# Side-chain substitutions in a minibinder against YbeY

The starting design is an 80-residue minibinder that rests its third and fourth helices against a mostly helical patch of the bacterial endoribonuclease YbeY. All structures and outcomes here are model predictions, and none has been checked by experiment.

Target sequence: MHKTKINEKRIKITLQIRVRNSFIPSRYFLKRWVHTALSGQTENNIVNIRLVTQKESAKLNTLYRHKKGATNILSFPFEPPPQVTSPFLGDLVLCATHINQEAKQQQKTRLAHWAHLIIHGCLHLIGYDHAHRHEAVKMETLEIQLLKELGYENPYI

Starting binder: MSKNTQILFYLLRKGQKTSDPEEGIKILEKIADRLEDPYAKDFTKEETEEIKNAPSSEKEKKAAKLLKALEDILERLAKQ

Computed backbone of the complex, before any changes:
């Protein structure tokens, strides 16, 4: 049995930047956070990250969540037919301006807040849910553990 | 702090002080060679190649952006 030499086991992100003059983390951090969230959880390894304006975020939030206004992150899992396998997990759509304002308001570093939201979104892409209390506790517990591995504080305190 | 980490911060500061794009690129290559984290190494190599292939008028700006990203990266790696 050989070891696979594998960037194929490394997480791949595609990055669409539609926002200007706002802090965004480097591709290094985005890849690292996605890898941390997904390693050992799934064989699928491709995530698209789209960084959008407040206007686009609000449009998507209304269209797909029936809520007004921009939001920090929307997760869109890729759901192929059952007999189809694909390495693509789906899309994370983030509003950088909104996220950076939240970090300031919550007295968090920008990197810490972005890390939490990327990990949260990735867990949604692989089927974690927080619609009910027990599911929310399970998801939050995993988020805390993953953020701790990256050296970030518990985001829920 | 490890000796390798101290050398990496030294190279980072040296790169931040230079305005010569070709000297900056050589420094970035030394940083990439010394990085132990494979994600940081690959990122730095890829970004350095983009700088080398960029128009001359853009090289200094792109190098400064990468050095700022590396500062953030090294600060995080030093905490782990």
């Amino acid at each position: 049995m050989h070891k696979t030499k594998i960037n194929e086991k490394r997480i791949k992100i595609t990055l669409q930047i539609r926002v200007r003059n706002s802090f965004i983390p480097s591709r290094y951090f985005l890849k690292r956070w996605v890898h941390t969230a997904l390693s050992g959880q799934t064989e699928n390894n491709i995530v698209n990250i789209r960084l959008v304006t407040q206007k686009e975020s609000a449009k998507l939030n209304t269209l797909y969540r029936h809520k007004k206004g921009a939001t920090n992150i929307l997760s869109f899992p890729f759901e192929p037919p059952p007999q189809v396998t694909s390495p693509f997990l789906g899309d994370l759509v983030l509003c950088a301006t909104h996220i950076n304002q939240e970090a300031k308001q919550q007295q968090k570093t920008r990197l810490a807040h972005w890390a939490h939201l990327i990990i949260h979104g990735c867990l949604h892409l692989i089927g974690y849910d927080h619609a009910h209390r027990h599911e929310a506790v399970k998801m939050e517990t995993l988020e805390i553990q993953l953020l701790k591995e990256l050296g970030y504080e518990n985001p829920y305190i | 702090m490890s000796k390798n980490t101290q050398i990496l911060f030294y190279l980072l500061r040296k790169g931040q002080k230079t305005s010569d794009p070709e000297e900056g690129i050589k420094i970035l290559e030394k940083i990439a060679d010394r990085l132990e984290d494979p994600y940081a190494k690959d990122f730095t190599k890829e970004e350095t190649e983009e700088i080398k292939n960029a128009p001359s008028s853009e090289k200094e700006k792109k190098a400064a952006k990468l050095l700022k990203a590396l500062e953030d990266i090294l600060e995080r790696l030093a905490k782990q």

From binder helix 3, Tyr39, Ala40 and Phe43 gather around the target's Tyr28, while Asp42 and Glu47 form salt bridges with target Arg10 and Arg27, respectively. From helix 4, Ile73 lies against target Tyr28 and Phe29, and Asp72 and Arg76 also meet Phe29. Each variant is built on the current lead and compared with it, beginning with this design.

## E46Q

What E46Q produces is weaker predicted binding. Binder Glu46, on helix 3, has no consistent target contact, yet with glutamine the binder cannot be placed reliably. Losing a negative charge near a basic patch may matter, but direct contacts do not explain the result.

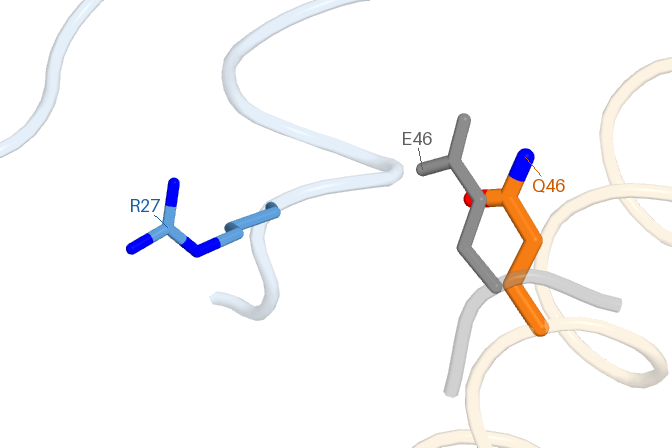
E46Q, with the old side chain in gray, the new one in orange and target Arg27 in blue. These views use one predicted model apiece and draw its polar contacts as dashes; a bond that most other predictions lack is treated as absent in the text.

## E46F

The E46F variant is predicted to bind less strongly. An aromatic ring in place of the acid also leaves the binding position uncertain. Two very different neutral residues give the same outcome, which hints that the charge is useful. Glu46 stays.

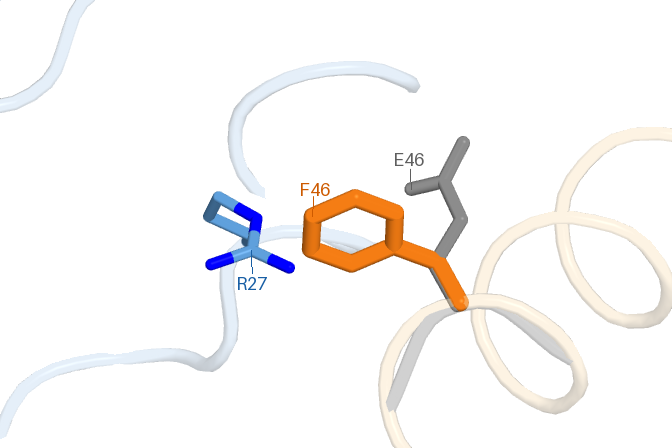
E46F laid onto the earlier design's pose, with target Arg27.

## I73H

The expected effect of I73H on affinity is strongly detrimental. Binder Ile73 presses a branched hydrocarbon against the rings of target Tyr28 and Phe29. Histidine is flat and more polar, so it presumably fits that spot poorly, and no dependable complex emerges.

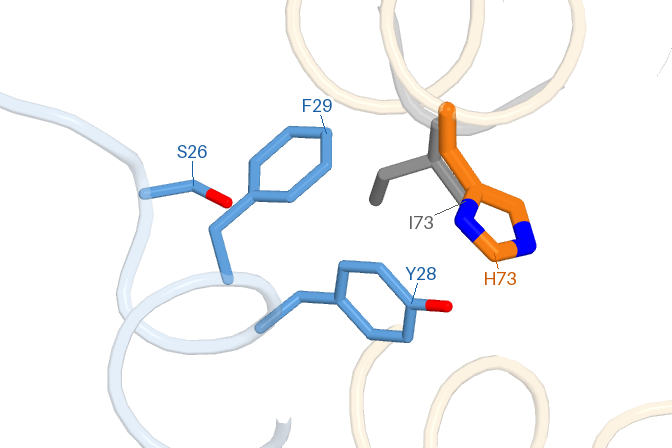
I73H laid onto the earlier design's pose, with target Ser26, Tyr28 and Phe29.

## L77F

With L77F in the binder, the computed binding verdict is steady. Leu77, on helix 4, only grazes target Tyr28, and phenylalanine does likewise. Binder Gln80 gains a hydrogen bond to the backbone of target Leu150 without evident benefit, and the starting design remains the lead.

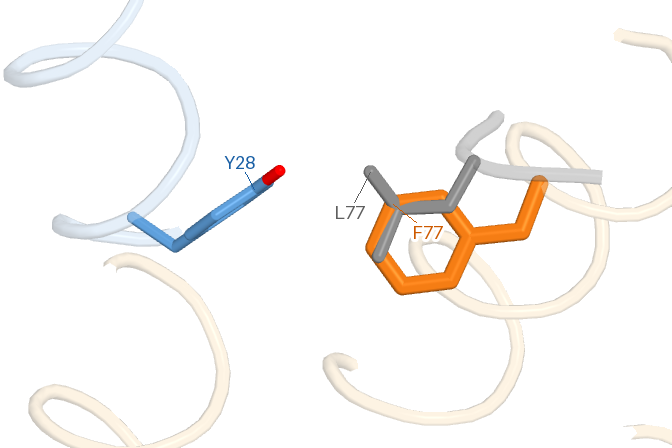
L77F with target Tyr28.

## F43Q

Carrying F43Q, the binder is predicted to be far weaker than the current lead. Phe43 lies against target Arg27 and Tyr28, whereas the glutamine variant finds no convincing placement. Glutamine probably gives up the ring's packing without supplying anything in return.

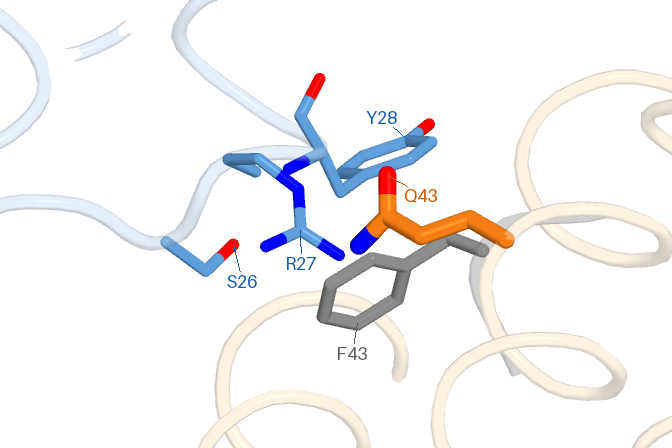
F43Q laid onto the earlier design's pose, with target Ser26, Arg27 and Tyr28.

## I73A

I73A produces much weaker modelled binding. Alanine is nonpolar but probably too short to cover target Tyr28 and Phe29 as isoleucine does, and the binder's position again becomes uncertain. Side-chain bulk appears to count here.

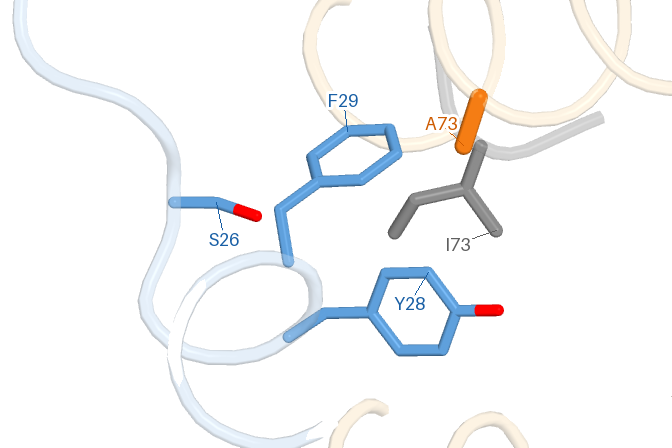
I73A laid onto the earlier design's pose, with target Ser26, Tyr28 and Phe29.

## R76W

The R76W variant is predicted to bind more strongly and becomes the current lead. Arg76, on helix 4, contacts target Phe29, Leu111 and Tyr152 and hydrogen-bonds to the backbone of Leu150 and Gly151. Tryptophan sits against target Tyr28, Phe29, Arg32, Leu150 and Tyr152, keeping the Leu150 backbone bond and adding one to Tyr152. Binder Asp37 also gains a hydrogen bond to target Tyr28.

A broad ring plausibly suits this aromatic patch, and removing a positive charge near target Arg32 may help too.

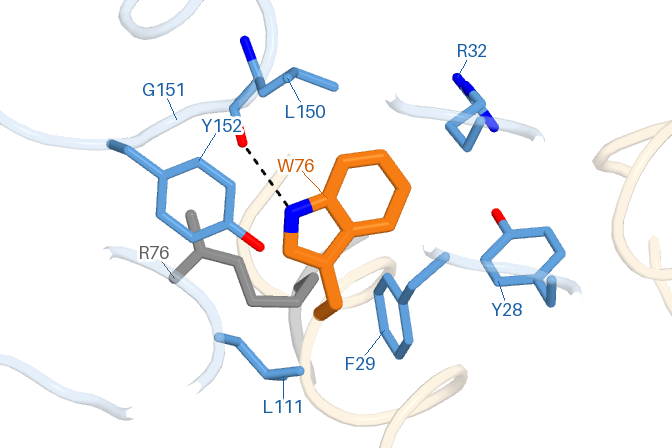
R76W with target Tyr28, Phe29, Arg32, Leu111, Leu150, Gly151 and Tyr152.

## A69L

The predicted effect of A69L on affinity is detrimental. Ala69, on helix 4, just brushes target Ser26. Leucine reaches target Tyr28, and binder Glu46 gains a salt bridge with target Arg10, but binder Trp76 loses its packing against Tyr28 and Leu150 along with its backbone hydrogen bond. The added bulk seems to shift the binder at the tryptophan's expense, so the lead keeps alanine.

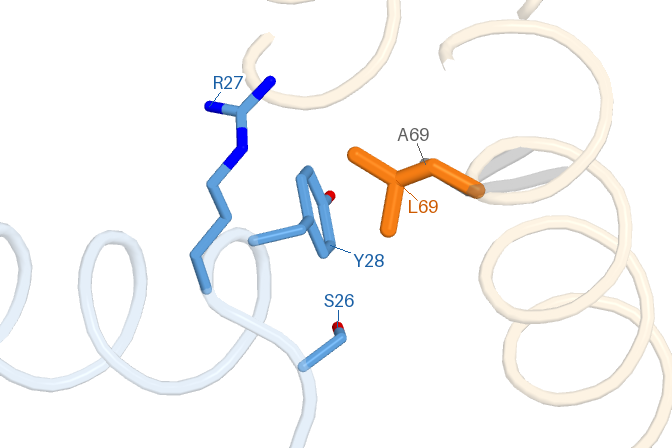
A69L, with the old binder laid onto the new pose, and target Ser26, Arg27 and Tyr28.

## W76F

For W76F, the modelled binding verdict is steady. Phenylalanine retains contact with target Phe29, Arg32 and Leu150, but lacks tryptophan's hydrogen bonds and its reach to Tyr28 and Tyr152. This suggests that ring packing matters more than those bonds. Trp76 is carried forward.

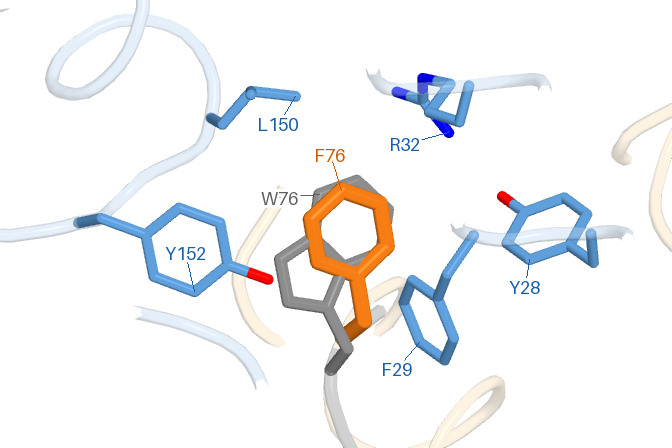
W76F with target Tyr28, Phe29, Arg32, Leu150 and Tyr152.

## I73N

Carrying I73N, the binder is expected to be far weaker than the current lead. A polar amide replaces the hydrocarbon facing target Tyr28 and Phe29, and no reliable arrangement results. Burying an amide without hydrogen-bond partners is generally costly, which may be the trouble here.

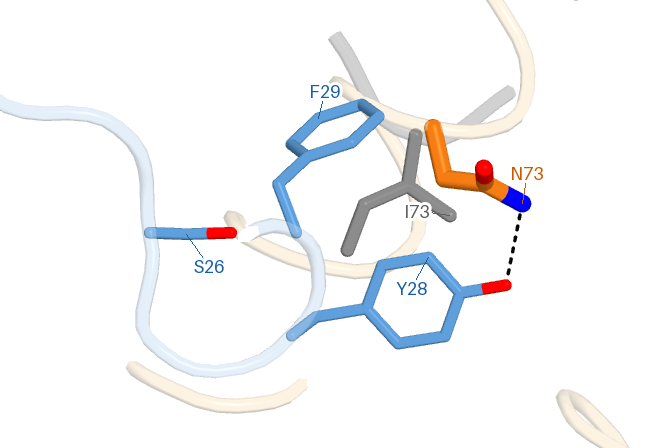
I73N with target Ser26, Tyr28 and Phe29.

## F43M

What F43M produces is much weaker computed binding. Phenylalanine covers target Arg27 and Tyr28, while methionine makes only glancing contact with Tyr28. Binder Asp37 picks up some packing against that tyrosine, evidently too little to compensate. Hydrophobic character alone seems insufficient at position 43.

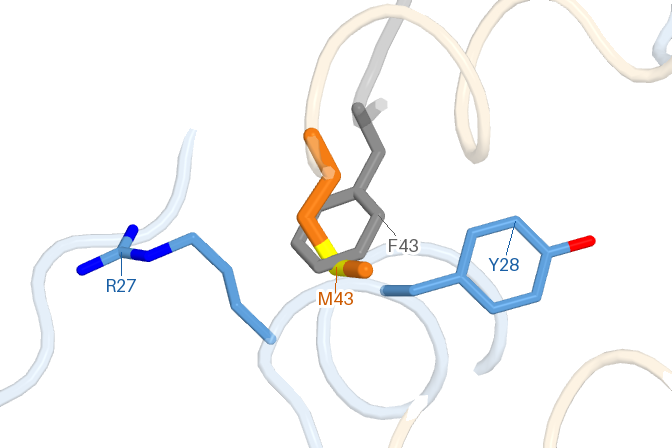
F43M with target Arg27 and Tyr28.

## Y39L

The Y39L variant is predicted to bind more strongly, and the substitution joins R76W in the lead. Before the change, Tyr39 on helix 3 contacts target Tyr28 and Arg32 and hydrogen-bonds to His35. Leucine gives up that bond but lies against target Tyr28, Lys31 and Arg32. Binder Trp76 meanwhile loses its contacts with target Tyr152.

Lysine and arginine have hydrocarbon stems beneath their charged tips, and leucine may fit among these better than the longer tyrosine.

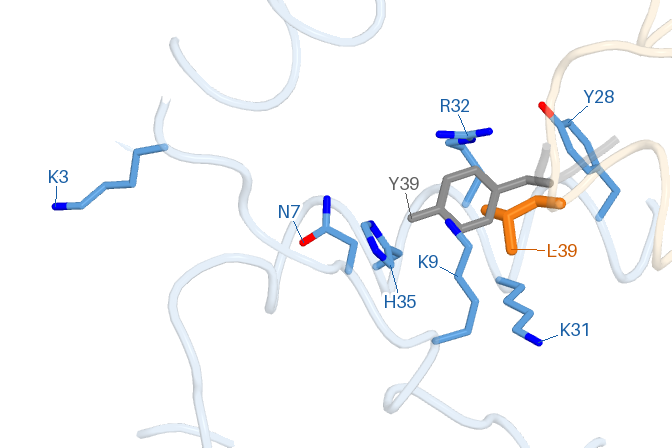
Y39L with target residues including Tyr28, Lys31, Arg32 and His35.

## W76Y

No appreciable effect on affinity is expected from W76Y. Tyrosine keeps the packing against target Phe29 and Arg32 and the bond to the Leu150 backbone, though it covers less of the patch. Binder Phe43 gains contact with target Ser26, while binder Asp37 and Glu47 lose their links to target Tyr28 and Arg27. The three aromatic residues look broadly interchangeable, and Trp76 stays.

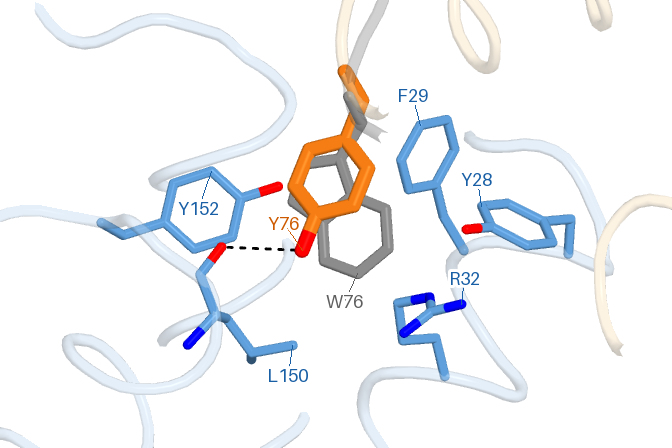
W76Y with target Tyr28, Phe29, Arg32, Leu150 and Tyr152.

## L39A

With L39A in the binder, predicted binding holds steady. Alanine keeps only target Tyr28 of leucine's three partners. The salt bridge from binder Glu47 to target Arg27 also goes, as does Trp76's contact with Tyr28. The contacts do not explain why this costs so little, but the benefit of Y39L may owe more to removing tyrosine than to adding leucine. The lead retains Leu39.

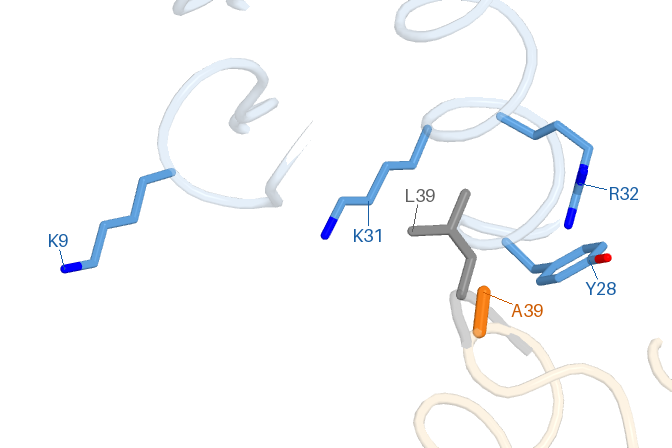
L39A with target Lys9, Tyr28, Lys31 and Arg32.

## F43N

Carrying F43N, the binder is predicted to be stronger than the current lead, and it takes over. Asparagine gives up phenylalanine's contact with target Arg27, stays against Tyr28 and hydrogen-bonds to Lys31. Binder Glu46 gains a salt bridge with that lysine and Glu47 now lies along target Arg27, although binder Asp37 loses its bond to Tyr28.

The short amide may have the geometry to support a polar network that the longer glutamine and methionine do not. Those variants still had Tyr39, however, and the glutamine variant also had Arg76, so the background could contribute.

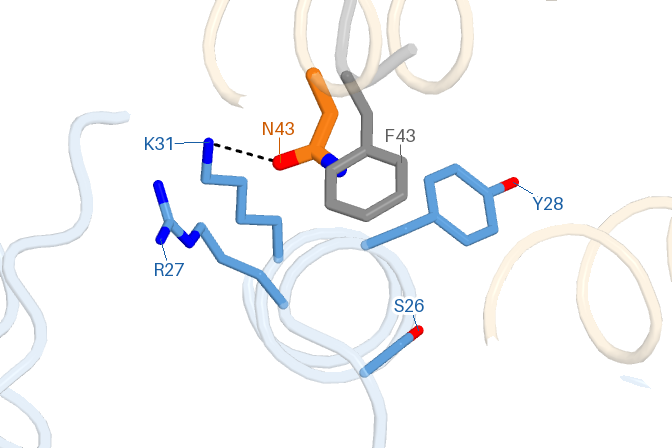
F43N with target Ser26, Arg27, Tyr28 and Lys31.

## A69D

A69D produces tighter predicted binding and is carried forward. Where alanine hardly reaches target Ser26, aspartate sits against it. The fuller contact may help, as may a negative charge near a target helix rich in arginine and lysine, although Asp69 forms no salt bridge.

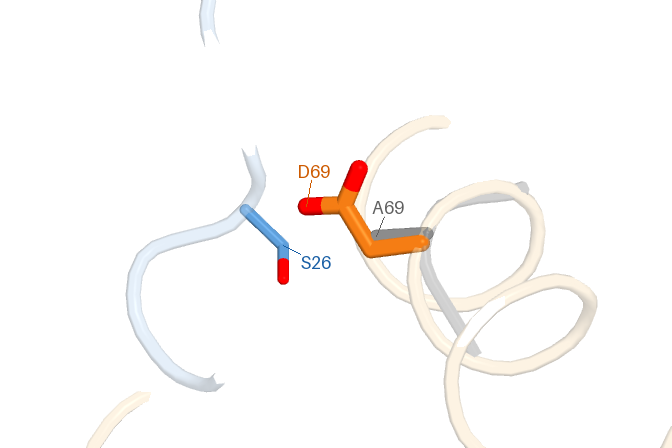
A69D with target Ser26.

## D69T

The D69T variant is predicted to bind far less strongly, so Asp69 stays. Threonine still contacts target Ser26, but binder Glu47 loses its salt bridge with target Arg27. Touching the serine is apparently not enough. Together with the leucine result, this points to aspartate's charge or shape as the useful feature.

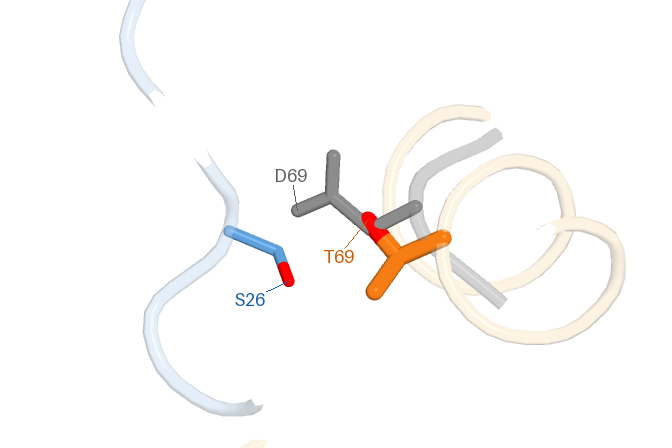
D69T with target Ser26.

## L77F in the current lead

For L77F in this background, the computed binding verdict is again steady. Phenylalanine now rests against target Tyr28, which leucine only skims, but the extra contact brings no clear advantage. Leu77 is kept.

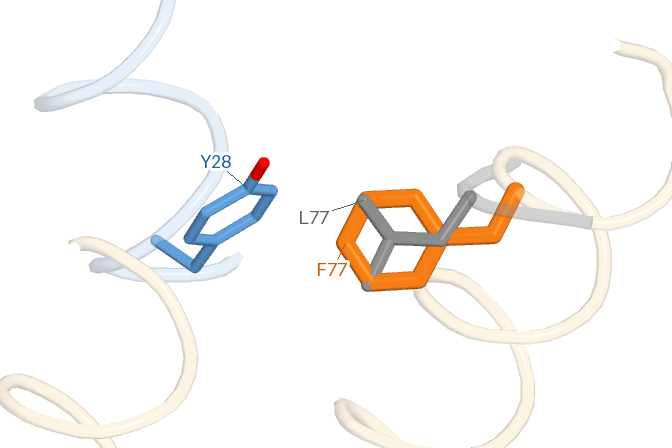
L77F with target Tyr28.

## The final design and what YbeY wants

The best design combines Y39L, F43N, A69D and R76W. It is predicted to bind far better than the start, and its interface is modelled with confidence.

Final binder: MSKNTQILFYLLRKGQKTSDPEEGIKILEKIADRLEDPLAKDNTKEETEEIKNAPSSEKEKKAAKLLKDLEDILEWLAKQ

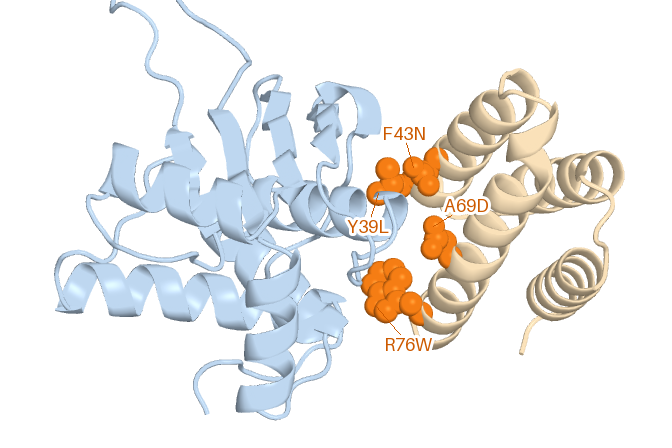
The whole final complex, with the target in pale blue, the binder in pale orange and side chains that differ from the start as orange spheres.

The predictions favor a nonpolar center over target Tyr28 and Phe29. Binder Ile73 covers both, and histidine, alanine and asparagine are all strongly disfavored in its place. Position 76 prefers an aromatic ring against target Phe29 and Arg32, with tryptophan, phenylalanine and tyrosine about equal. At position 39, leucine is favored over tyrosine, and alanine does about as well as leucine.

Around that center, the predictions favor polar and acidic partners for the target's basic residues. In the final model, binder Asn43 hydrogen-bonds to target Lys31. Binder Glu46, Glu47 and Glu50 form salt bridges with target Arg27, Glu46 also reaches Lys31, and binder Asp37 pairs with target Arg32. Aspartate is the preferred residue at binder position 69, beside target Ser26.

The models argue against neutralizing Glu46, placing glutamine or methionine at 43, or placing leucine or threonine at 69, and they give no reason to enlarge Leu77.